Researcher: An aspartate sits in a loop near several cysteines, amid an acidic patch on the target, a DUF2695 domain-containing protein from Cytophagales.

Target: MASKEDKQKRKQLLQEFKDKEQEAKSAQMPISKAELKDLFVHLDSSLQEEDCDDSLTLTEAFLLERHLPVDQTKAWLAQYGGYCDCEVLANVEDEFPKII

Starting minibinder: LLIIIIRIIKRYIHRYFRQYRYYYRYYKRKYGGEEYEEEYRYFRRYYRRLMIILRILEKILLQ

Computed backbone of the complex, before any changes:
């Protein structure tokens, strides 16, 4: 009886911790949620025509065109495993759907 | 030679990931699939680890 309820409470606490950690990380985001969403859309369409070169080439071009902070945004993306344009979609977009 | 092979392998892995992600998102949206999400998560984990390994190997070969 108590073992099942204790496991449920631990699962809820772990989820609350993960949610709070993700919320804090998104608060350090150097661009708006809308601009990040636009970045994901841009990468998704651009990578259909261009190959990922194992870097943030397309991401950097997007940030430069919109006059957004390039170095800060690349550093933020790297915290979540976004070291290349493909990884931005794999590790950043797909892991933070509730933030966007 | 080995550097070129590693870079070609990374390119194919990136292409394969994008194809897999496309089909995952299509089937998840159409059928709703928590099982697809778990498999996709394992795939992304393998993808991330493999890319780290290949980047380390490339750095070693460039040194």
């Amino acid at each position: 009886m108590a073992s099942k309820e204790d496991k449920q409470k631990r699962k809820q606490l772990l989820q609350e911790f993960k949610d709070k950690e993700q919320e804090a990380k998104s608060a350090q985001m150097p661009i708006s949620k809308a601009e990040l969403k636009d970045l994901f859309v841009h990468l998704d369409s651009s990578l259909q025509e261009e190959d990922c070169d194992d870097s943030l080439t397309l991401t950097e071009a997007f940030l430069l065109e919109r006059h957004l902070p390039v170095d800060q945004t690349k550093a933020w993306l790297a915290q979540y495993g976004g070291y290349c344009d493909c990884e931005v979609l794999a590790n950043v977009e797909d892991e933070f759907p509730k933030i966007i | 030679l080995l550097i070129i092979i590693i870079r070609i392998i990374k390119r194919y892995i990136h292409r394969y990931f994008r194809q897999y992600r496309y089909y995952y998102r299509y089937y998840k949206r159409k059928y709703g699939g928590e099982e697809y999400e778990e498999e996709y998560r394992y795939f992304r984990r393998y993808y991330r680890r493999l890319m780290i390994i290949l980047r380390i190997l490339e750095k070693i070969l460039l040194q």

Modeller: Every structure and outcome here is computed, with no lab measurement behind it. Two binder helices face the patch. Changed residues are always the binder's, and the partners they touch are the target's.

Researcher: The first trial is Arg44→Tyr + Arg48→Asp, on helix 2. Arg44 touches Ala90 and Asp94 and salt-bridges Glu95; Arg48 grazes Tyr80, Gly81 and Asn91. Which way does binding move?

Modeller: Downward, in the prediction. No reliable pose emerges. Aspartate may be repelled by this acidic surface, but the two effects can't be separated.

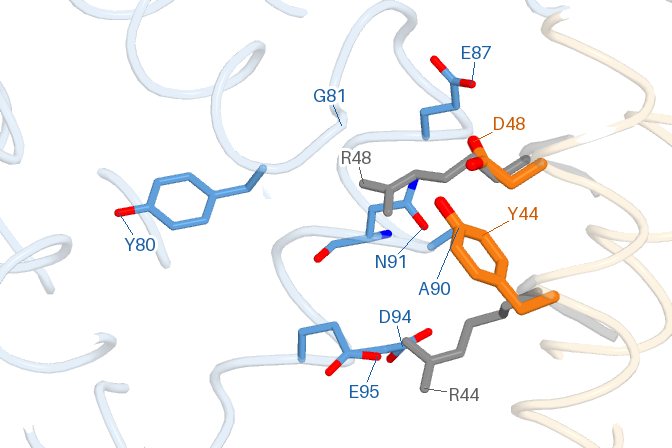
Arg44→Tyr + Arg48→Asp overlaid on the earlier pose near Ala90, Asn91 and Asp94, with old side chains gray, new ones orange and target residues blue. The close-ups each come from a single predicted structure, whose polar contacts are dashed; a bond that most other predictions lack is treated as absent in the text.

Researcher: Lys10→Tyr + Arg15→Pro changes helix 1 residues that salt-bridge Asp54 and Asp51, respectively. Is it worse than the running best?

Modeller: Yes, it is predicted to be worse, and its placement is uncertain. Two positive charges go, and proline may also distort the helix.

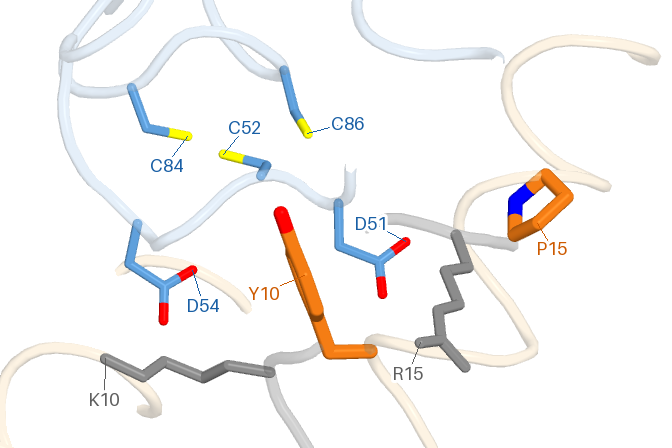
Lys10→Tyr + Arg15→Pro near target Asp51 and Asp54.

Researcher: Take Arg11→Lys + Arg55→His. Arg11 brushes Asp51, while Arg55, on helix 2, bridges Asp54 and Glu87. Is affinity preserved?

Modeller: No, predicted affinity drops, with no dependable pose. Lysine keeps its charge whereas histidine is mostly neutral, so position 55 is the likelier cause, though this pair can't establish that.

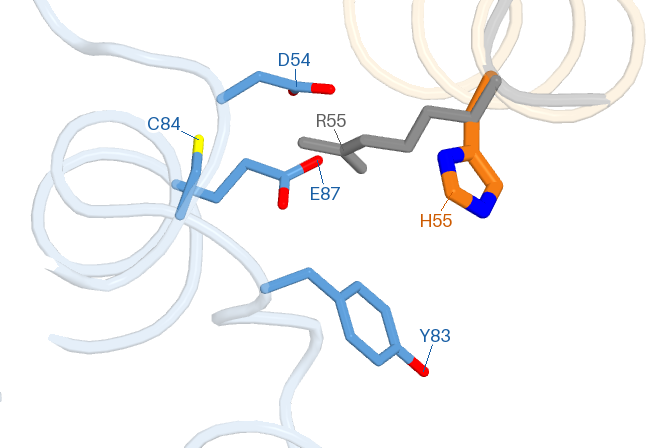
Arg55→His overlaid on the earlier pose near target Asp54 and Glu87.

Researcher: Arg21, on helix 1, pairs with Asp44, Glu93 and Asp94 and rests against Leu89. What happens with Arg21→Tyr?

Modeller: Modelled binding weakens, and the complex becomes uncertain. Tyrosine could cover a leucine, but presumably can't replace a positive charge among clustered carboxylates.

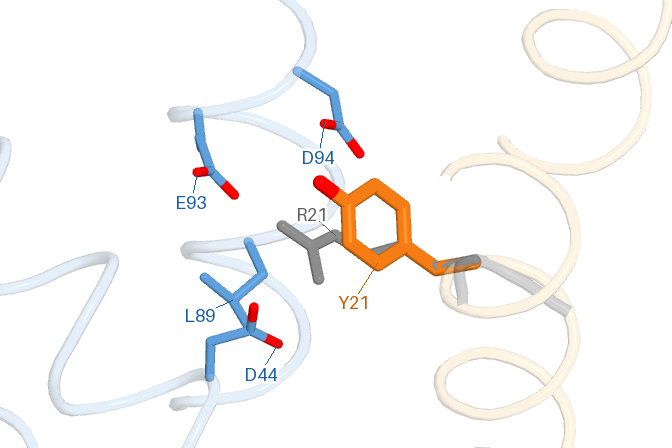
Arg21→Tyr overlaid on the earlier pose near target Asp44, Leu89, Glu93 and Asp94.

Researcher: Phe17 lies against Cys86 and Ala90; Arg18 touches Leu47 and Cys86 and pairs with Asp51. Where does Phe17→Leu + Arg18→Glu stand?

Modeller: Behind the running best in the prediction, without a convincing pose. Reversing the charge beside Asp51 could hurt, as could shrinking the hydrophobic contact.

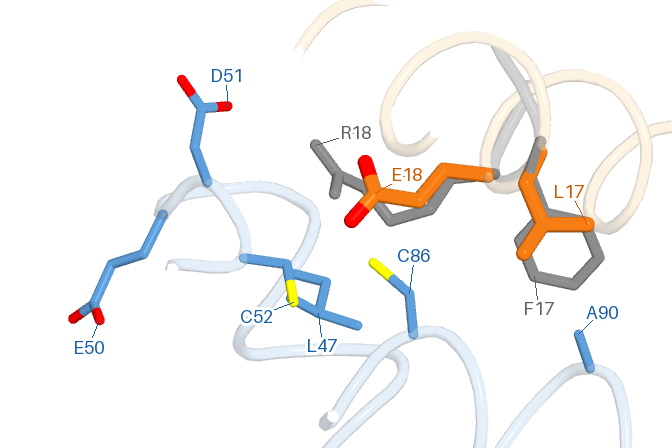
Phe17→Leu + Arg18→Glu near target Leu47, Asp51, Cys86 and Ala90.

Researcher: Arg15→Gly + Arg44→Phe replaces the partners of Asp51 and Glu95. Which direction does binding take?

Modeller: Predicted binding deteriorates, and no clear pose forms. Glycine may loosen helix 1, or an aromatic ring may fit poorly at 44.

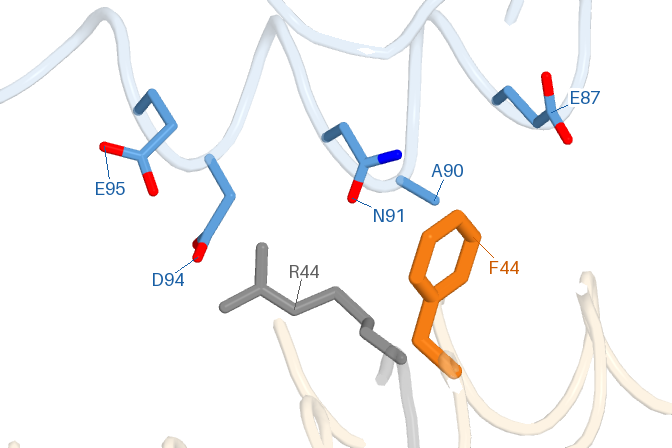
Arg44→Phe near target Ala90, Asp94 and Glu95.

Researcher: Next is Lys10→Asn + His14→Thr. Lys10 pairs with Asp54; His14 hydrogen-bonds to it and nestles against Cys52 and Cys86. Is this worse?

Modeller: Yes, predicted binding is worse, with no trustworthy placement. Both replacements are shorter and uncharged, so either might fail to hold Asp54.

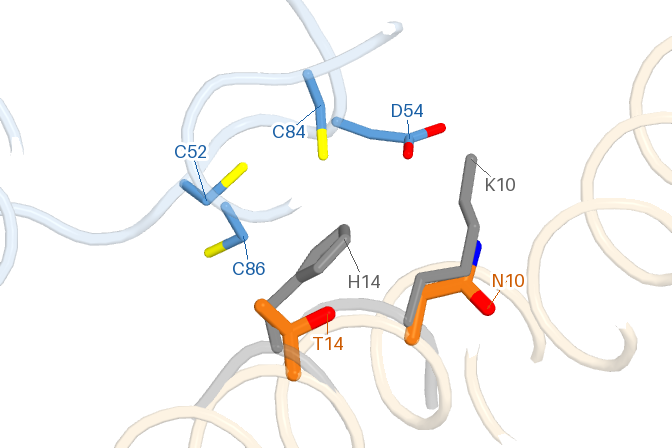
Lys10→Asn + His14→Thr overlaid on the earlier pose near target Cys52, Asp54 and Cys86.

Researcher: Arg44 hydrogen-bonds to Ala90's backbone, besides contacting Asp94 and Glu95. Is Arg44→Ile tolerated?

Modeller: Yes, expected affinity is about unchanged, though the change isn't kept. Isoleucine only skims Ala90 and Asn91. Binder Arg21, Arg25 and Tyr40 lose their polar links to Asp94, while His14 gains packing on Asp54 and Phe17 on Leu89. Arg44's charge seems dispensable, so its loss alone probably doesn't explain the earlier pairs.

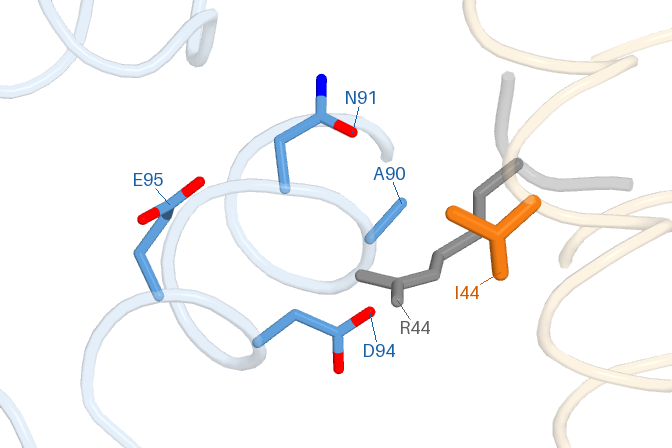
Arg44→Ile near target Ala90, Asn91, Asp94 and Glu95.

Researcher: What happens with Arg55→His alone, at the bridge between Asp54 and Glu87?

Modeller: Predicted binding gets weaker, with no settled pose. This change suffices without Arg11→Lys, probably because histidine lacks the reach and charge to engage both acids.

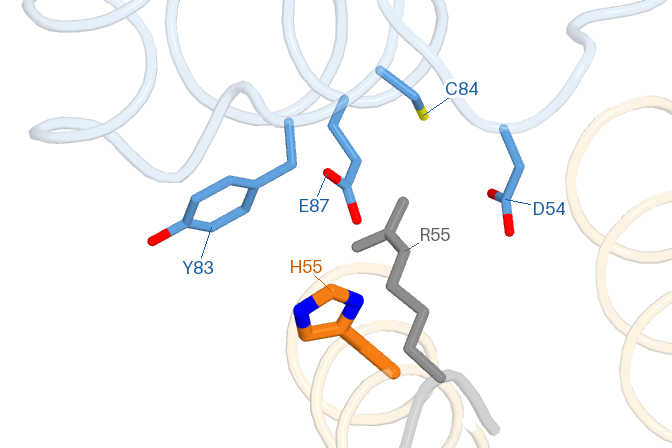
Arg55→His near target Asp54, Tyr83 and Glu87.

Researcher: Where does Arg55→Ala, at that same bridge, stand?

Modeller: Behind the running best, as modelled, and again the pose is unresolved. A small side chain and a ring both fall short, suggesting that arginine's salt bridges are what matters.

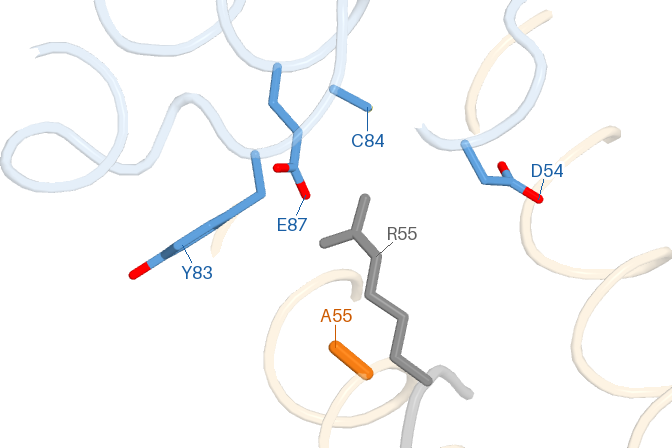
Arg55→Ala near target Asp54, Tyr83 and Glu87.

Researcher: Consider Ile13→Ala + Arg25→Leu, on helix 1. Ile13 has no stable partner; Arg25 pairs with Glu93 and Asp94. Which way does binding go?

Modeller: Upward in the prediction, making this the running best. Leu25 just brushes Asp44. Binder Arg21 and Tyr40 let go of Asp94, while His14 gains packing on Asp54, Phe17 reaches Leu89, and Arg18 hydrogen-bonds to Glu50's backbone. Helix 1 may seat better, but neither change can be credited alone.

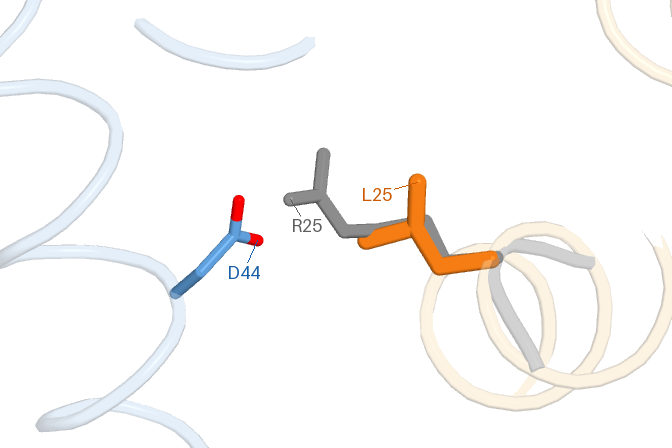
Arg25→Leu near target Asp44, with the old binder overlaid on the new pose.

Researcher: Tyr16, on helix 1, makes no lasting target contact. Is Tyr16→Arg worse than the running best?

Modeller: No, it is predicted to be better, and is carried forward. Arg16 has no steady partner either, though binder Arg48 now leans on Asp94. Extra positive charge may suit the acidic target from a distance.

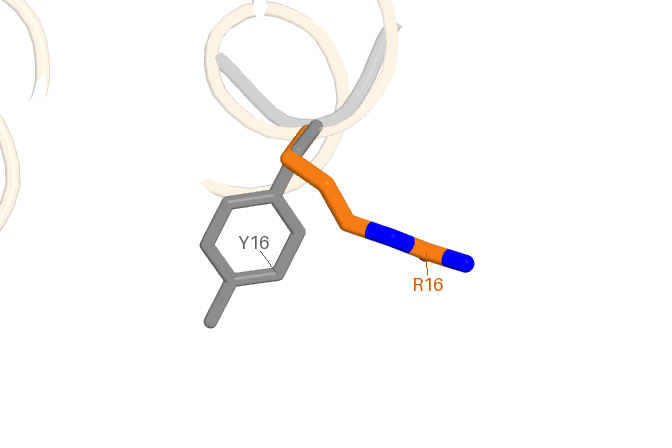
Tyr16→Arg, with no target residue close enough to draw.

Researcher: Lys10 pairs with Asp54, and Tyr22, also on helix 1, now rests on Gln48. Is Lys10→Gln + Tyr22→Ala tolerated?

Modeller: No, predicted affinity falls sharply, leaving no credible pose. Losing the charge or the ring could be responsible. Every Lys10 replacement so far fares worse, but always alongside another change.

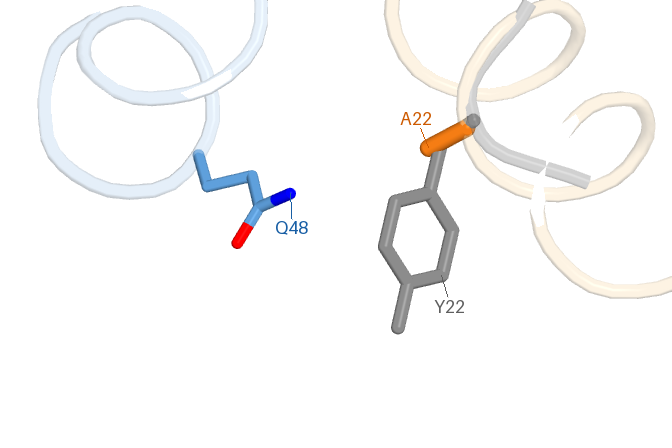
Tyr22→Ala overlaid on the earlier pose near target Gln48.

Researcher: Leu1, at the binder's tip, has no regular contact with the target. What happens with Leu1→Gln?

Modeller: Computed binding improves, and this becomes the running best. Gln1 also stays clear, while binder Arg21 gains packing against Asp44. The contacts don't really explain the gain.

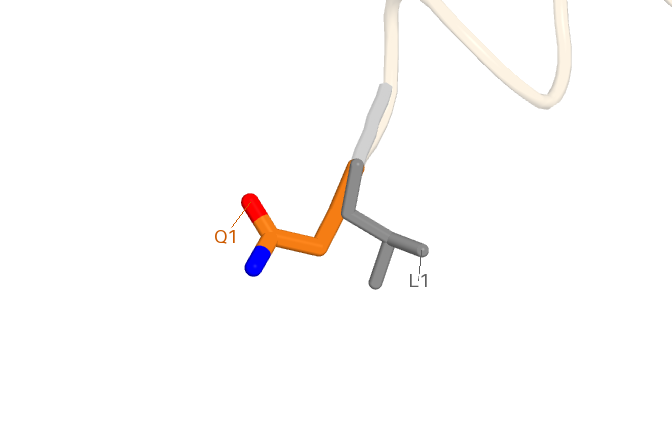
Leu1→Gln, with no target residue in range.

Researcher: Gln19, on helix 1, also lacks a steady partner. Where does Gln19→Glu stand?

Modeller: About level in the prediction, so Gln19 stays. Glutamate finds no partner either, suggesting an acid is tolerable outside the contact surface.

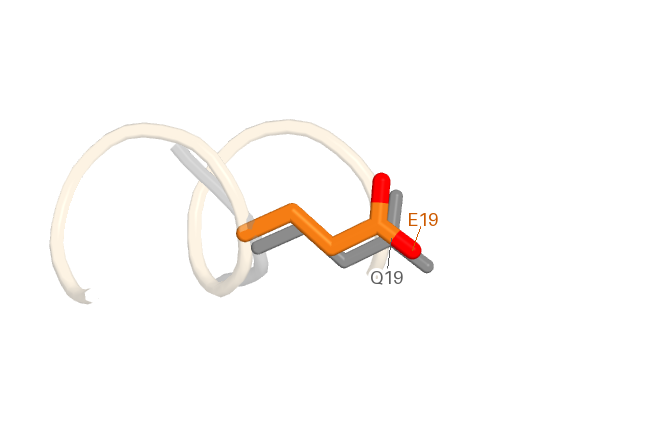
Gln19→Glu, with no target residue nearby.

Researcher: His14 fits against Cys52, Asp54 and Cys86, hydrogen-bonding to the aspartate. Which way does His14→Tyr move binding?

Modeller: Steeply downward in the prediction, with no reliable pose. Tyrosine is probably too long to reproduce that hydrogen bond. Together with the threonine pair, this suggests a niche that suits histidine's size and geometry.

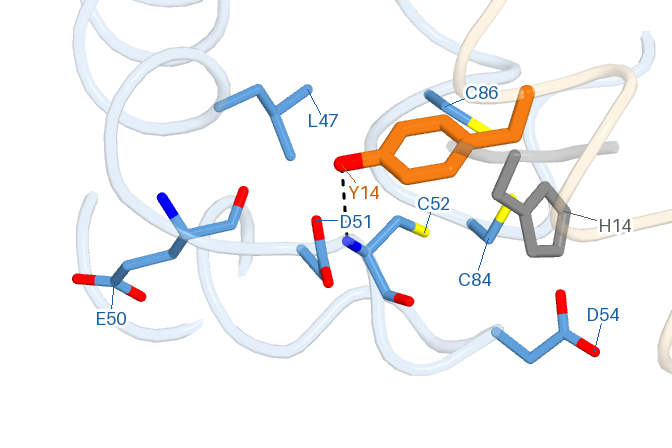
His14→Tyr near target Cys52, Asp54 and Cys86.

Researcher: Ile6→Val + Phe43→Met changes one residue on each helix, neither in steady contact with the target. Is it worse?

Modeller: Yes, predicted binding is far worse. Neither new residue engages the target. Binder Arg18 and Met51 gain contact with Cys86, and Arg48 with Ala90, but Lys10 loses its packing on Asp54, and His14 loses Cys52 and its hydrogen bond to Asp54. Altered packing within the binder may shift it off that loop.

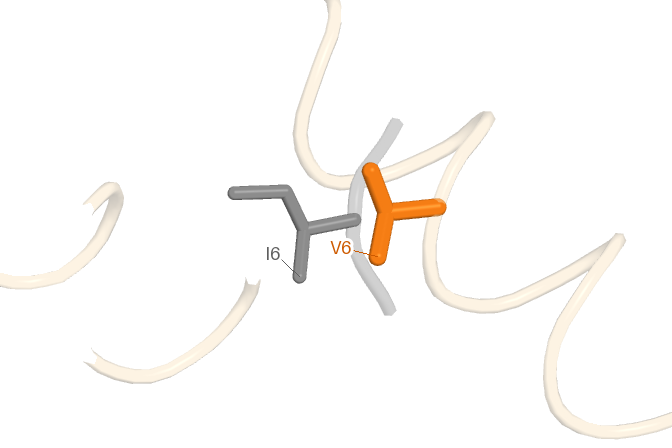
Ile6→Val, with no target residue close enough to show.

Researcher: Arg18 now pairs with Asp51, touches Leu47 and hydrogen-bonds to its backbone. Tyr47, on helix 2, covers Glu87 and Ala90. Is Arg18→Gln + Tyr47→Arg tolerated?

Modeller: No, the predicted loss is large. Gln18 touches Leu47 and Cys86 without the salt bridge, and Arg47 merely grazes Cys86 and Glu87. Binder His14 gains Cys84, but Arg21 loses packing on Asp44, and Arg48 loses hydrogen bonds to Ala90 and Asn91. Either change could be responsible; relocating a positive charge apparently doesn't compensate.

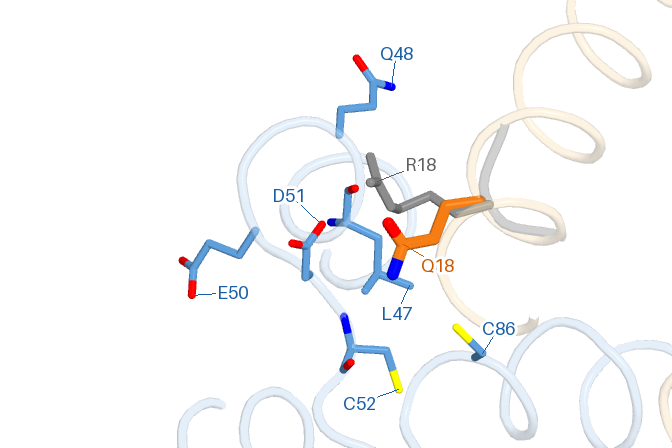
Arg18→Gln near target Leu47, Asp51 and Cys86.

Researcher: Phe17 now spans Cys86, Leu89 and Ala90. What happens with Phe17→Pro?

Modeller: Modelled binding gets much weaker, and the pose is unresolved. Proline removes the ring and probably kinks helix 1, so packing and backbone effects are entangled.

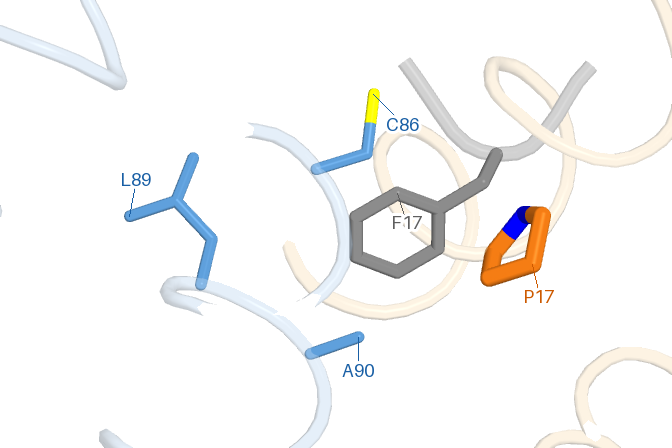
Phe17→Pro near target Cys86, Leu89 and Ala90.

Researcher: Which design is best overall?

Modeller: The one carrying Leu1→Gln + Ile13→Ala + Tyr16→Arg + Arg25→Leu. Its predicted binding is far better than the start's, with a confidently modelled interface.

Final design: QLIIIIRIIKRYAHRRFRQYRYYYLYYKRKYGGEEYEEEYRYFRRYYRRLMIILRILEKILLQ

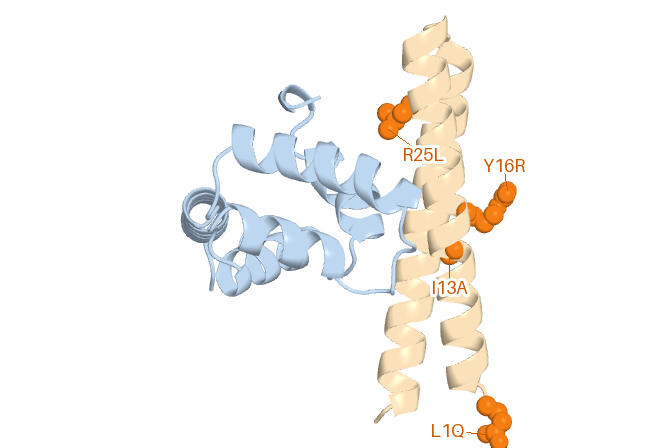
The final complex, with the target pale blue, the binder pale orange and the side chains that differ from the start as orange spheres.

Researcher: What does this target want from a binder?

Modeller: The predictions favor long, positive side chains meeting clustered acids: binder Arg55 between Asp54 and Glu87, and Arg21 beside Asp44 and Glu93. They also favor His14, hydrogen-bonded to Asp54 between the cysteines. Single changes support all three.

Lys10 at Asp54 and Arg18 at Asp51 look worth keeping, as do the rings of Tyr22 on Gln48 and Tyr47 on Glu87 and Ala90, though that evidence comes from paired changes. Position 17 appears to suit a broad hydrophobic ring over Cys86, Leu89 and Ala90.

Not every salt bridge is needed: Arg25 can go, and position 44 accepts isoleucine. The predicted gains come from the rim or outside the interface, yet the Ile6 and Phe43 pair shows that such positions can also be costly. The predictions argue against proline in helix 1, acids facing the acidic patch, and disturbing the grip on the Asp54 loop.